# Fitting a nanobody to a SPOR domain-containing protein

The target is a bacterial SPOR domain-containing protein, and the sequence here may be just one domain of it. Its site consists of helices and adjoining loop residues, with nonpolar side chains lying beside acidic ones.

Target sequence: MARRDRIKPSEGQNTCLYIGGFADRRQALSVEQRLTSLDIKVKVQLLSAPDASGYWLRVAPESRRLADDLPFENLAKEFNELKHKIMLCEGIATLE

Starting nanobody (VHH): EVQLVESGGGLVQAGGSLRLSCVASGINIKDNPLAWYRQPPGNERDWVATIFRKMTFYADSVKGRFTVSRDNAKNTLYLQMNSLEPEDTATYYCWDRNNRIWGQGTLVTVSS

Modelled complex:
Amino acid sequence: MARRDRIKPSEGQNTCLYIGGFADRRQALSVEQRLTSLDIKVKVQLLSAPDASGYWLRVAPESRRLADDLPFENLAKEFNELKHKIMLCEGIATLE
Amino acid sequence: EVQLVESGGGLVQAGGSLRLSCVASGINIKDNPLAWYRQPPGNERDWVATIFRKMTFYADSVKGRFTVSRDNAKNTLYLQMNSLEPEDTATYYCWDRNNRIWGQGTLVTVSS
């Protein structure tokens, strides 16, 4: 069977924290406002990868340490279907 | 050593108010996600509130009645409890998520 490992990116070897996985862009923007109020820099991206689709917030590397302390369990209760995942910073298929 | 010590519990009538304190040592609470949990007699601990920086979160059962806050200069976490009901009777614990430590708890009893 083929390996389950991710496709190696063409550039960028660092991983980034992604938050979201929303079908609705408005939810991603609401979370962006909350994180920005904490000085956590993020970028909303529409991803189309097999295991990461929908609207996600990519956490900027300089904000990663603060973002790692986010109480995701509580955020997930407030923002229905909020997920968080470590993925490559570059090379993920995007739609916009 | 990291330590959390709760205080301020006691007996109060329904409709009353109490303010709980959790004094921390060995950590700087301004940077840590901190939470209040409560354990009603004979039951498991239930989450009550969380604070992380400016963000606060509350269980549905306490929203509008309880407020979590902190005083960084005193390294102290607070829980202001208003409009108390008999179902709020429990031992209240503070929790440091990063160090995975509990305080010893403070008992709150709400009588009719």

Residues are numbered sequentially along each chain, without an antibody numbering scheme. All structures and binding effects described here are computed predictions, not laboratory measurements.

At the start, the binder's CDR2 lies across target L38, L66, L70, P71 and L75, while CDR3 reaches target D69 and E73. Each round edits the parent, meaning the best design so far. Edited residues always belong to the binder.

## The CDR2 face and its neighbours

What happens when T50Q, F52L and R53Y are made together in CDR2? In the parent, T50 hydrogen-bonds to target N74, F52 rests against target L38, D69, L70 and P71, and R53 leans on target L66.

The variant is a far poorer predicted binder, with no reliable placement on the target. Losing the phenyl ring may cost nonpolar contact, but the three edits cannot be separated.

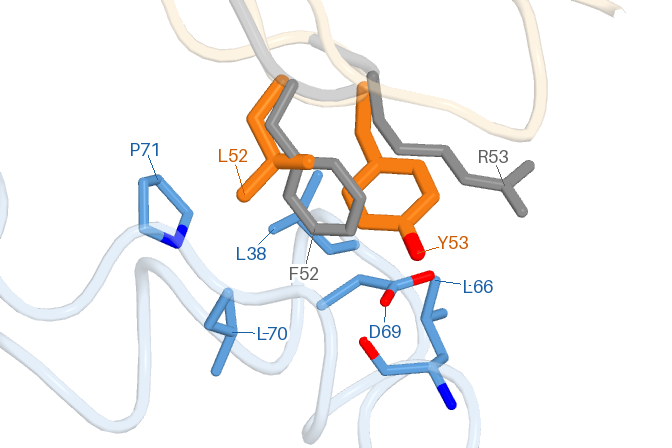
F52L and R53Y laid onto the parent's pose, with old side chains gray, new ones orange, and target L38, L66 and D69 to P71 blue. Here and below, any dashes link polar atoms that lie close in one sampled model; some don't hold up in repeat predictions, and the text doesn't count them.

How does the design respond to D31W, F52H and F57V? D31 in CDR1 only grazes target D69, F52 covers the patch around target L70, and F57 in CDR2 meets target P71, N74 and L75.

The set is predicted to be very harmful, and no dependable complex emerges. A more polar ring at 52 and a much shorter side chain at 57 may leave nonpolar surface poorly covered.

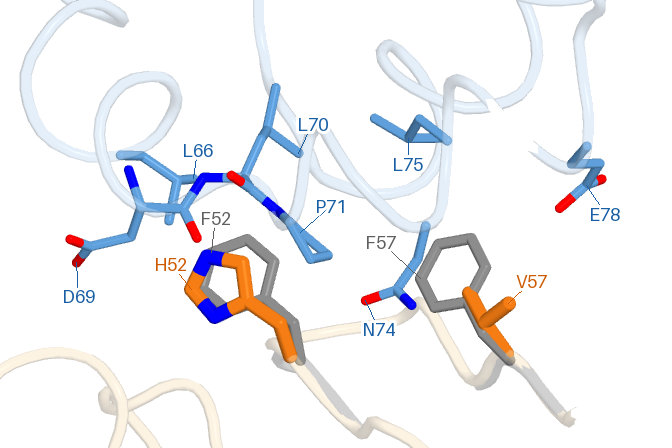
F57V and F52H laid onto the parent's pose, near target L70, P71, N74 and L75.

What follows from T50I together with R97K and N98L in CDR3? T50 hydrogen-bonds to target N74, and N98 to target D69. R97 bonds to the backbone of target D69 and L70 and forms a salt bridge with target E73.

This is a much poorer predicted binder, and its position is uncertain. Isoleucine and leucine cannot make side-chain hydrogen bonds, and lysine keeps the charge without arginine's broad array of donors. Any of these could matter.

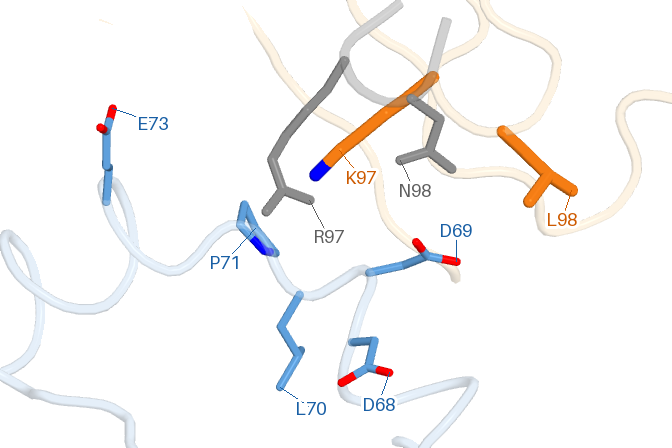
R97K and N98L beside target D69, L70 and E73.

What do D31N, K54D and F57L do together? D31 brushes target D69, while K54 in CDR2 touches target S37 and L38 and hydrogen-bonds to the S37 backbone. F57 lies on target P71, N74 and L75.

The result is a far better predicted binder and becomes the parent, with all three edits kept. N31 makes no steady contact, D54 only skims target L38, and L57 retains target N74 and L75. Binder M55 and R97 now reach target P71, and target R34 exchanges its contact with M55 for a hydrogen bond to the backbone of binder T56. The smaller leucine may let its neighbours settle closer, though this round alone cannot assign credit.

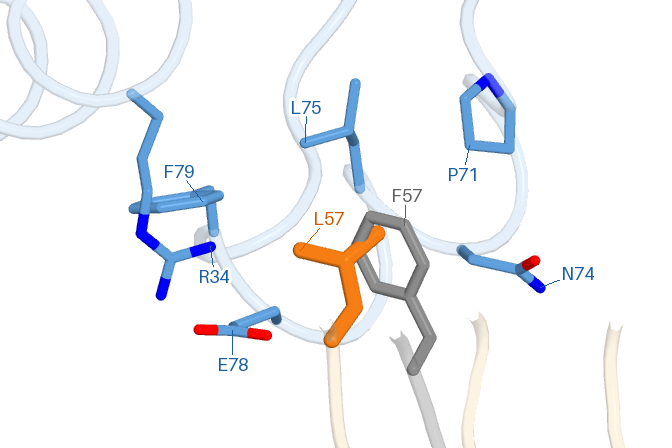
F57L among target R34, P71, N74 and L75.

## Around target L66, N74 and D69

What is the effect of R53G, which removes the side chain resting on target L66?

This single edit is predicted to be very harmful, leaving no trustworthy pose. Arginine's long hydrocarbon stem probably serves as a partner for the leucine, and glycine may also loosen CDR2.

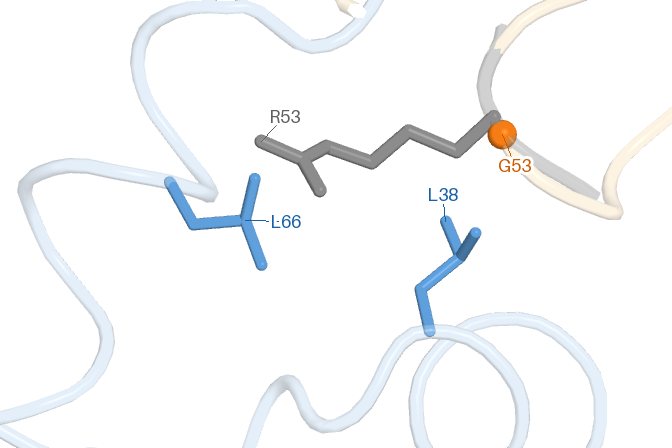
R53G laid onto the parent's pose, near target L38 and L66.

How does A35G fare, given that this CDR1 alanine lightly touches target N74?

The edit is predicted to be harmless but brings no clear gain, so the parent keeps A35. G35 has no steady target contact, which suggests that the methyl group contributes little.

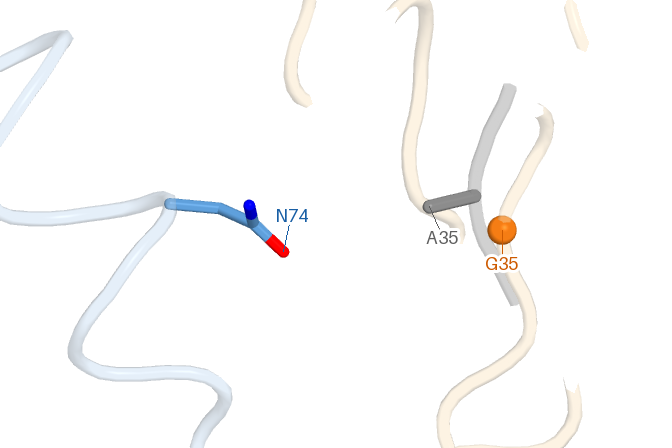
A35G beside target N74.

What comes of N98R? In the current parent, N98 makes only glancing contact with target D69.

The variant is a better predicted binder, and R98 is carried forward. It forms a salt bridge with target D69, probably because its length and positive charge suit that carboxylate. Binder P33 also settles against D69, and binder M55 regains target R34 as the T56 backbone bond is lost.

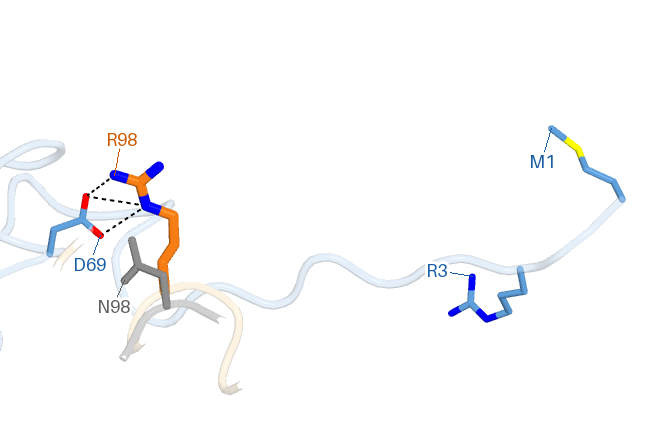
N98R with target D69, M1 and R3.

## The surface around target P71

Where do P33L, D54G and R97Y lead? P33 in CDR1 sits against target D69, and D54 skims target L38. R97 bonds to the backbone of target L70, lies along target P71 and pairs with target E73.

Together they are predicted to be very harmful, and the binder finds no convincing placement. Tyrosine cannot replace the salt bridge, a plausible cause, although the other edits may also alter loop shape.

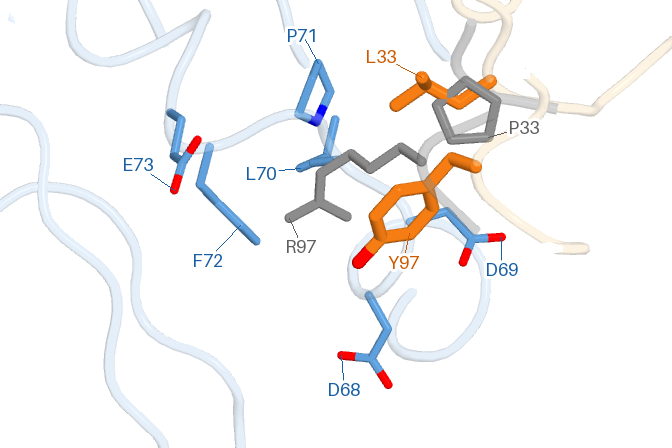
R97Y and P33L beside target D68 to E73.

What is the result of F52R, R53I and L57V? F52 now contacts target L66, D69, L70 and P71. R53 shares L66, and L57 covers target N74 and L75.

The design is a far poorer predicted binder, with no pose firm enough to read. Placing a charge on a largely nonpolar patch may be costly, as may shortening the other two side chains.

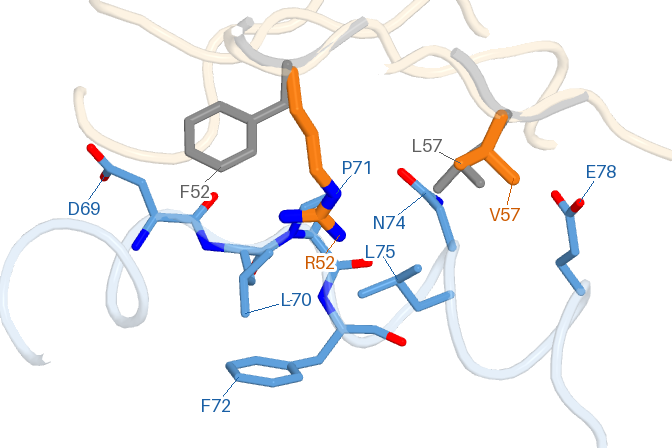
F52R and L57V laid onto the parent's pose, near target D69, L70, P71 and L75.

How do F52W, L57M and W95M compare with the parent? F52 occupies the patch around target L70, L57 meets target N74 and L75, and W95 in CDR3 just reaches target E73.

The combination is predicted to be very harmful, and its contacts cannot be assigned. All three positions stay hydrophobic, so shape may be the issue: tryptophan could crowd position 52, or W95 could be supporting CDR3.

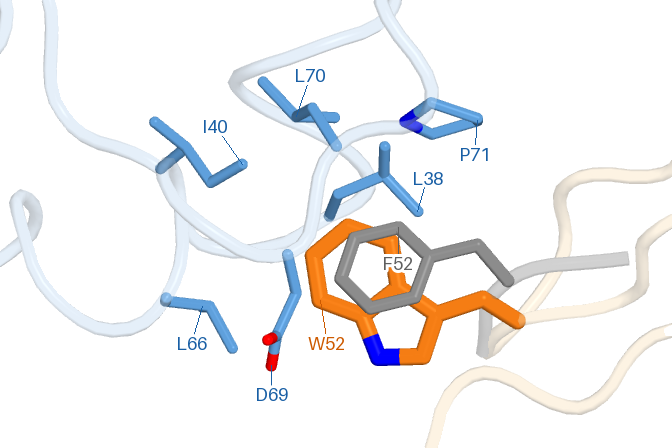
F52W among target L38, I40, L66, L70 and P71.

What happens with T50S, R97L and R98Y? T50 touches target P71 and hydrogen-bonds to target N74, while R97 and R98 form salt bridges with target E73 and D69, respectively.

This gives a much poorer predicted binder, modelled in a different pose. S50 grazes target T15 and I86, L97 meets target Q13 and R64, and Y98 lies against target R65 and D68, hydrogen-bonding to the latter. Removing both positive charges probably releases CDR3 from its acidic partners.

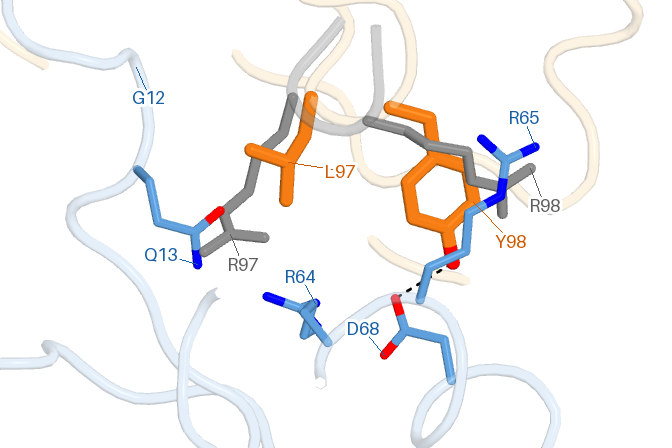
R97L and R98Y near target Q13, R64, R65 and D68, with the parent laid onto the new pose.

What does L57K do at the spot where leucine meets target N74 and L75?

It is predicted to be very harmful, and no reliable complex forms in the model. The likely cost is burying a charged group beside target L75, with the positive target R34 also nearby.

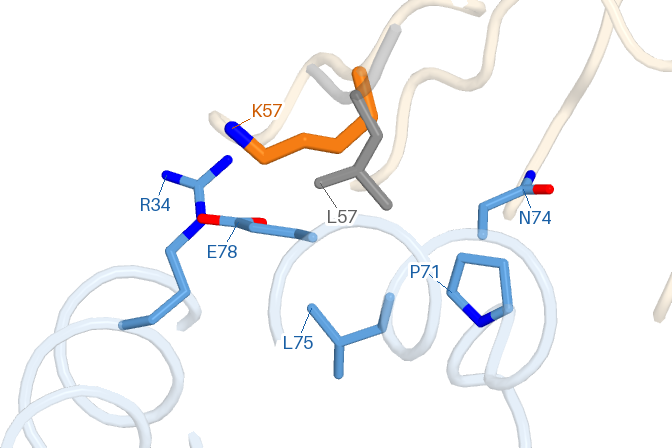
L57K near target R34, N74, L75 and E78.

And what of L57F, which puts the starting residue back against target N74 and L75?

The variant is a poorer predicted binder, though the drop is smaller than with lysine. F57 keeps both contacts and adds target P71. However, binder M55 loses P71, and the binder's framework residue W47 loses its hydrogen bond to target N74 and its contact with target K77. The ring seems to gain contact at its neighbours' expense, which suggests that F57L supplies part of the earlier three-edit gain.

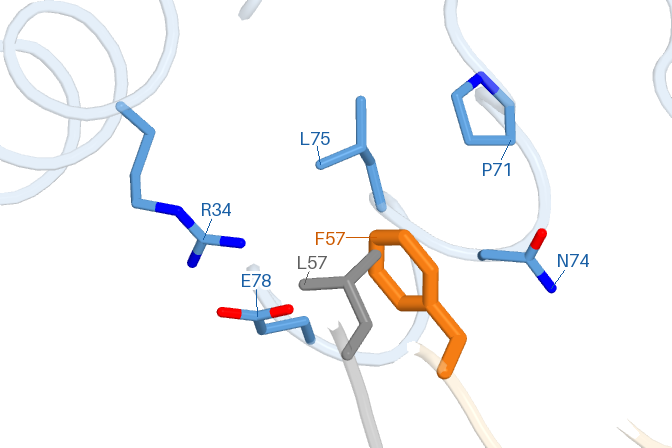
L57F near target P71, N74 and L75.

## The target's L66 to E73 stretch and L38

How does F52H behave on its own, replacing the ring that sits on target L66, D69, L70 and P71?

The edit is predicted to be very harmful. H52 only brushes target L38 and D69, and binder R53 loses target L66. An aromatic ring is apparently not enough, as histidine is probably too small and polar for this patch.

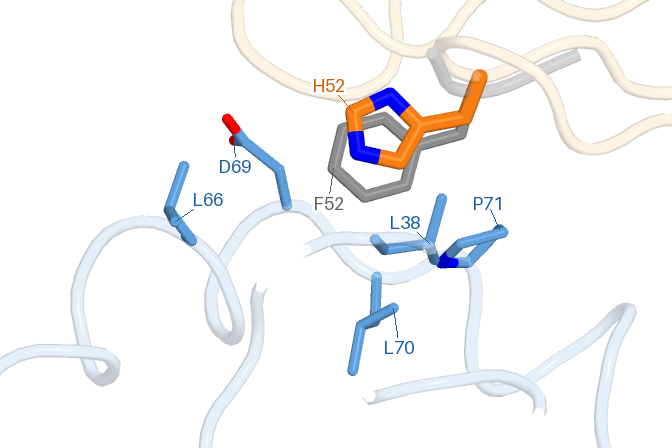
F52H with target L38, L66, D69, L70 and P71.

What do F52L, R53V and M55L produce? F52 and R53 share target L66, with F52 extending over target D69 to P71. M55 in CDR2 spans target R34, L38, P71 and L75.

They yield a far poorer predicted binder without a settled pose. The branched replacements may lack the reach of the originals, but the effect of M55L itself remains unknown.

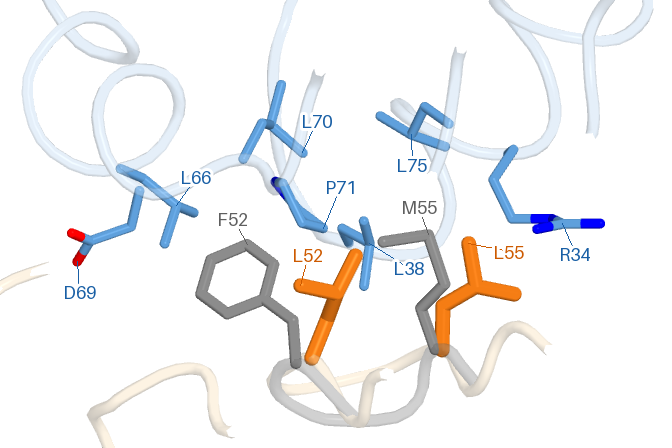
F52L and M55L laid onto the parent's pose, near target R34, L38, L66, P71 and L75.

What does R97F change? The arginine lies against target P71 and E73, forms a salt bridge with the latter and bonds to the backbone of target L70.

The edit is predicted to be very harmful. F97 keeps only the contact with target P71. Since nothing else is edited, this is good evidence that position 97 needs polar interactions as well as bulk.

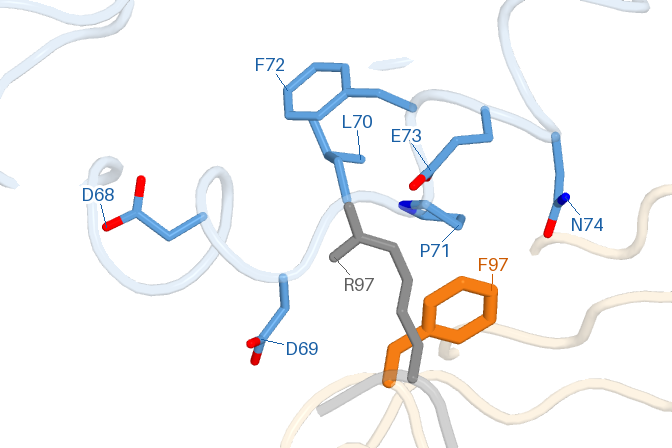
R97F beside target L70, P71 and E73.

How do T50V, F52V and R97G fare? All three parent residues touch target P71. T50 also bonds to target N74, F52 covers target L66 and L70, and R97 pairs with target E73.

The variant is a much poorer predicted binder and cannot be placed with confidence. It gives up a hydroxyl, a ring and a charge at once, and the single edits at 52 and 97 suggest that either of the last two losses could suffice.

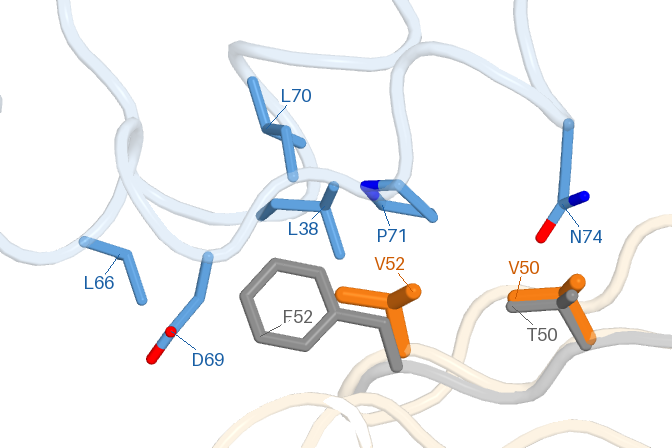
F52V and T50V laid onto the parent's pose, near target L66, L70, P71 and N74.

What is the effect of R53N, where the arginine lies along target L66?

It is predicted to be harmful, though less so than glycine. N53 makes only faint contact with target L38 and L66. Asparagine may preserve the loop's shape better than glycine while still being too short to cover the leucine.

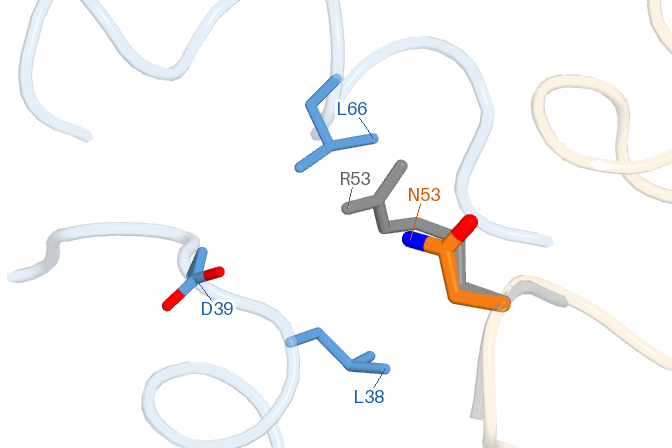
R53N near target L38, D39 and L66.

## The whole interface

The best design carries D31N, K54D, F57L and N98R. It is a far better predicted binder than the starting nanobody, and its interface is modelled with moderate confidence.

Final sequence: EVQLVESGGGLVQAGGSLRLSCVASGINIKNNPLAWYRQPPGNERDWVATIFRDMTLYADSVKGRFTVSRDNAKNTLYLQMNSLEPEDTATYYCWDRRNRIWGQGTLVTVSS

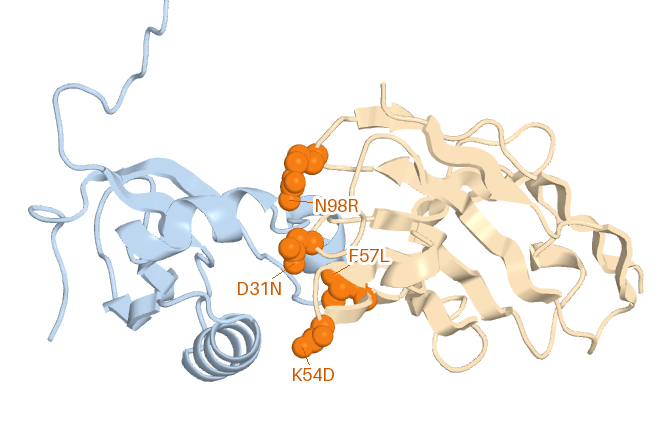
The final complex, with the target pale blue, the binder pale orange and side chains that differ from the start as orange spheres.

The predictions favor closely fitted nonpolar contact from CDR2. That means phenylalanine at 52 over target L66, L70 and P71, a long arginine at 53 along target L66, and leucine at 57 against target N74 and L75. Leucine appears to leave room for binder M55 and W47 to make their own contacts. Binder T50 and W47 hydrogen-bond to target N74, although no round tests T50, W47 or M55 alone.

In CDR3, the predictions favor arginine at both 97 and 98, the first for target E73 and the L70 backbone and the second for target D69. Binder positions 31, 35 and 54 make little direct contact. The edits to avoid, as modelled, are a small polar ring at 52, a short side chain at 53, a positive charge or bulky ring at 57, and a nonpolar replacement at 97.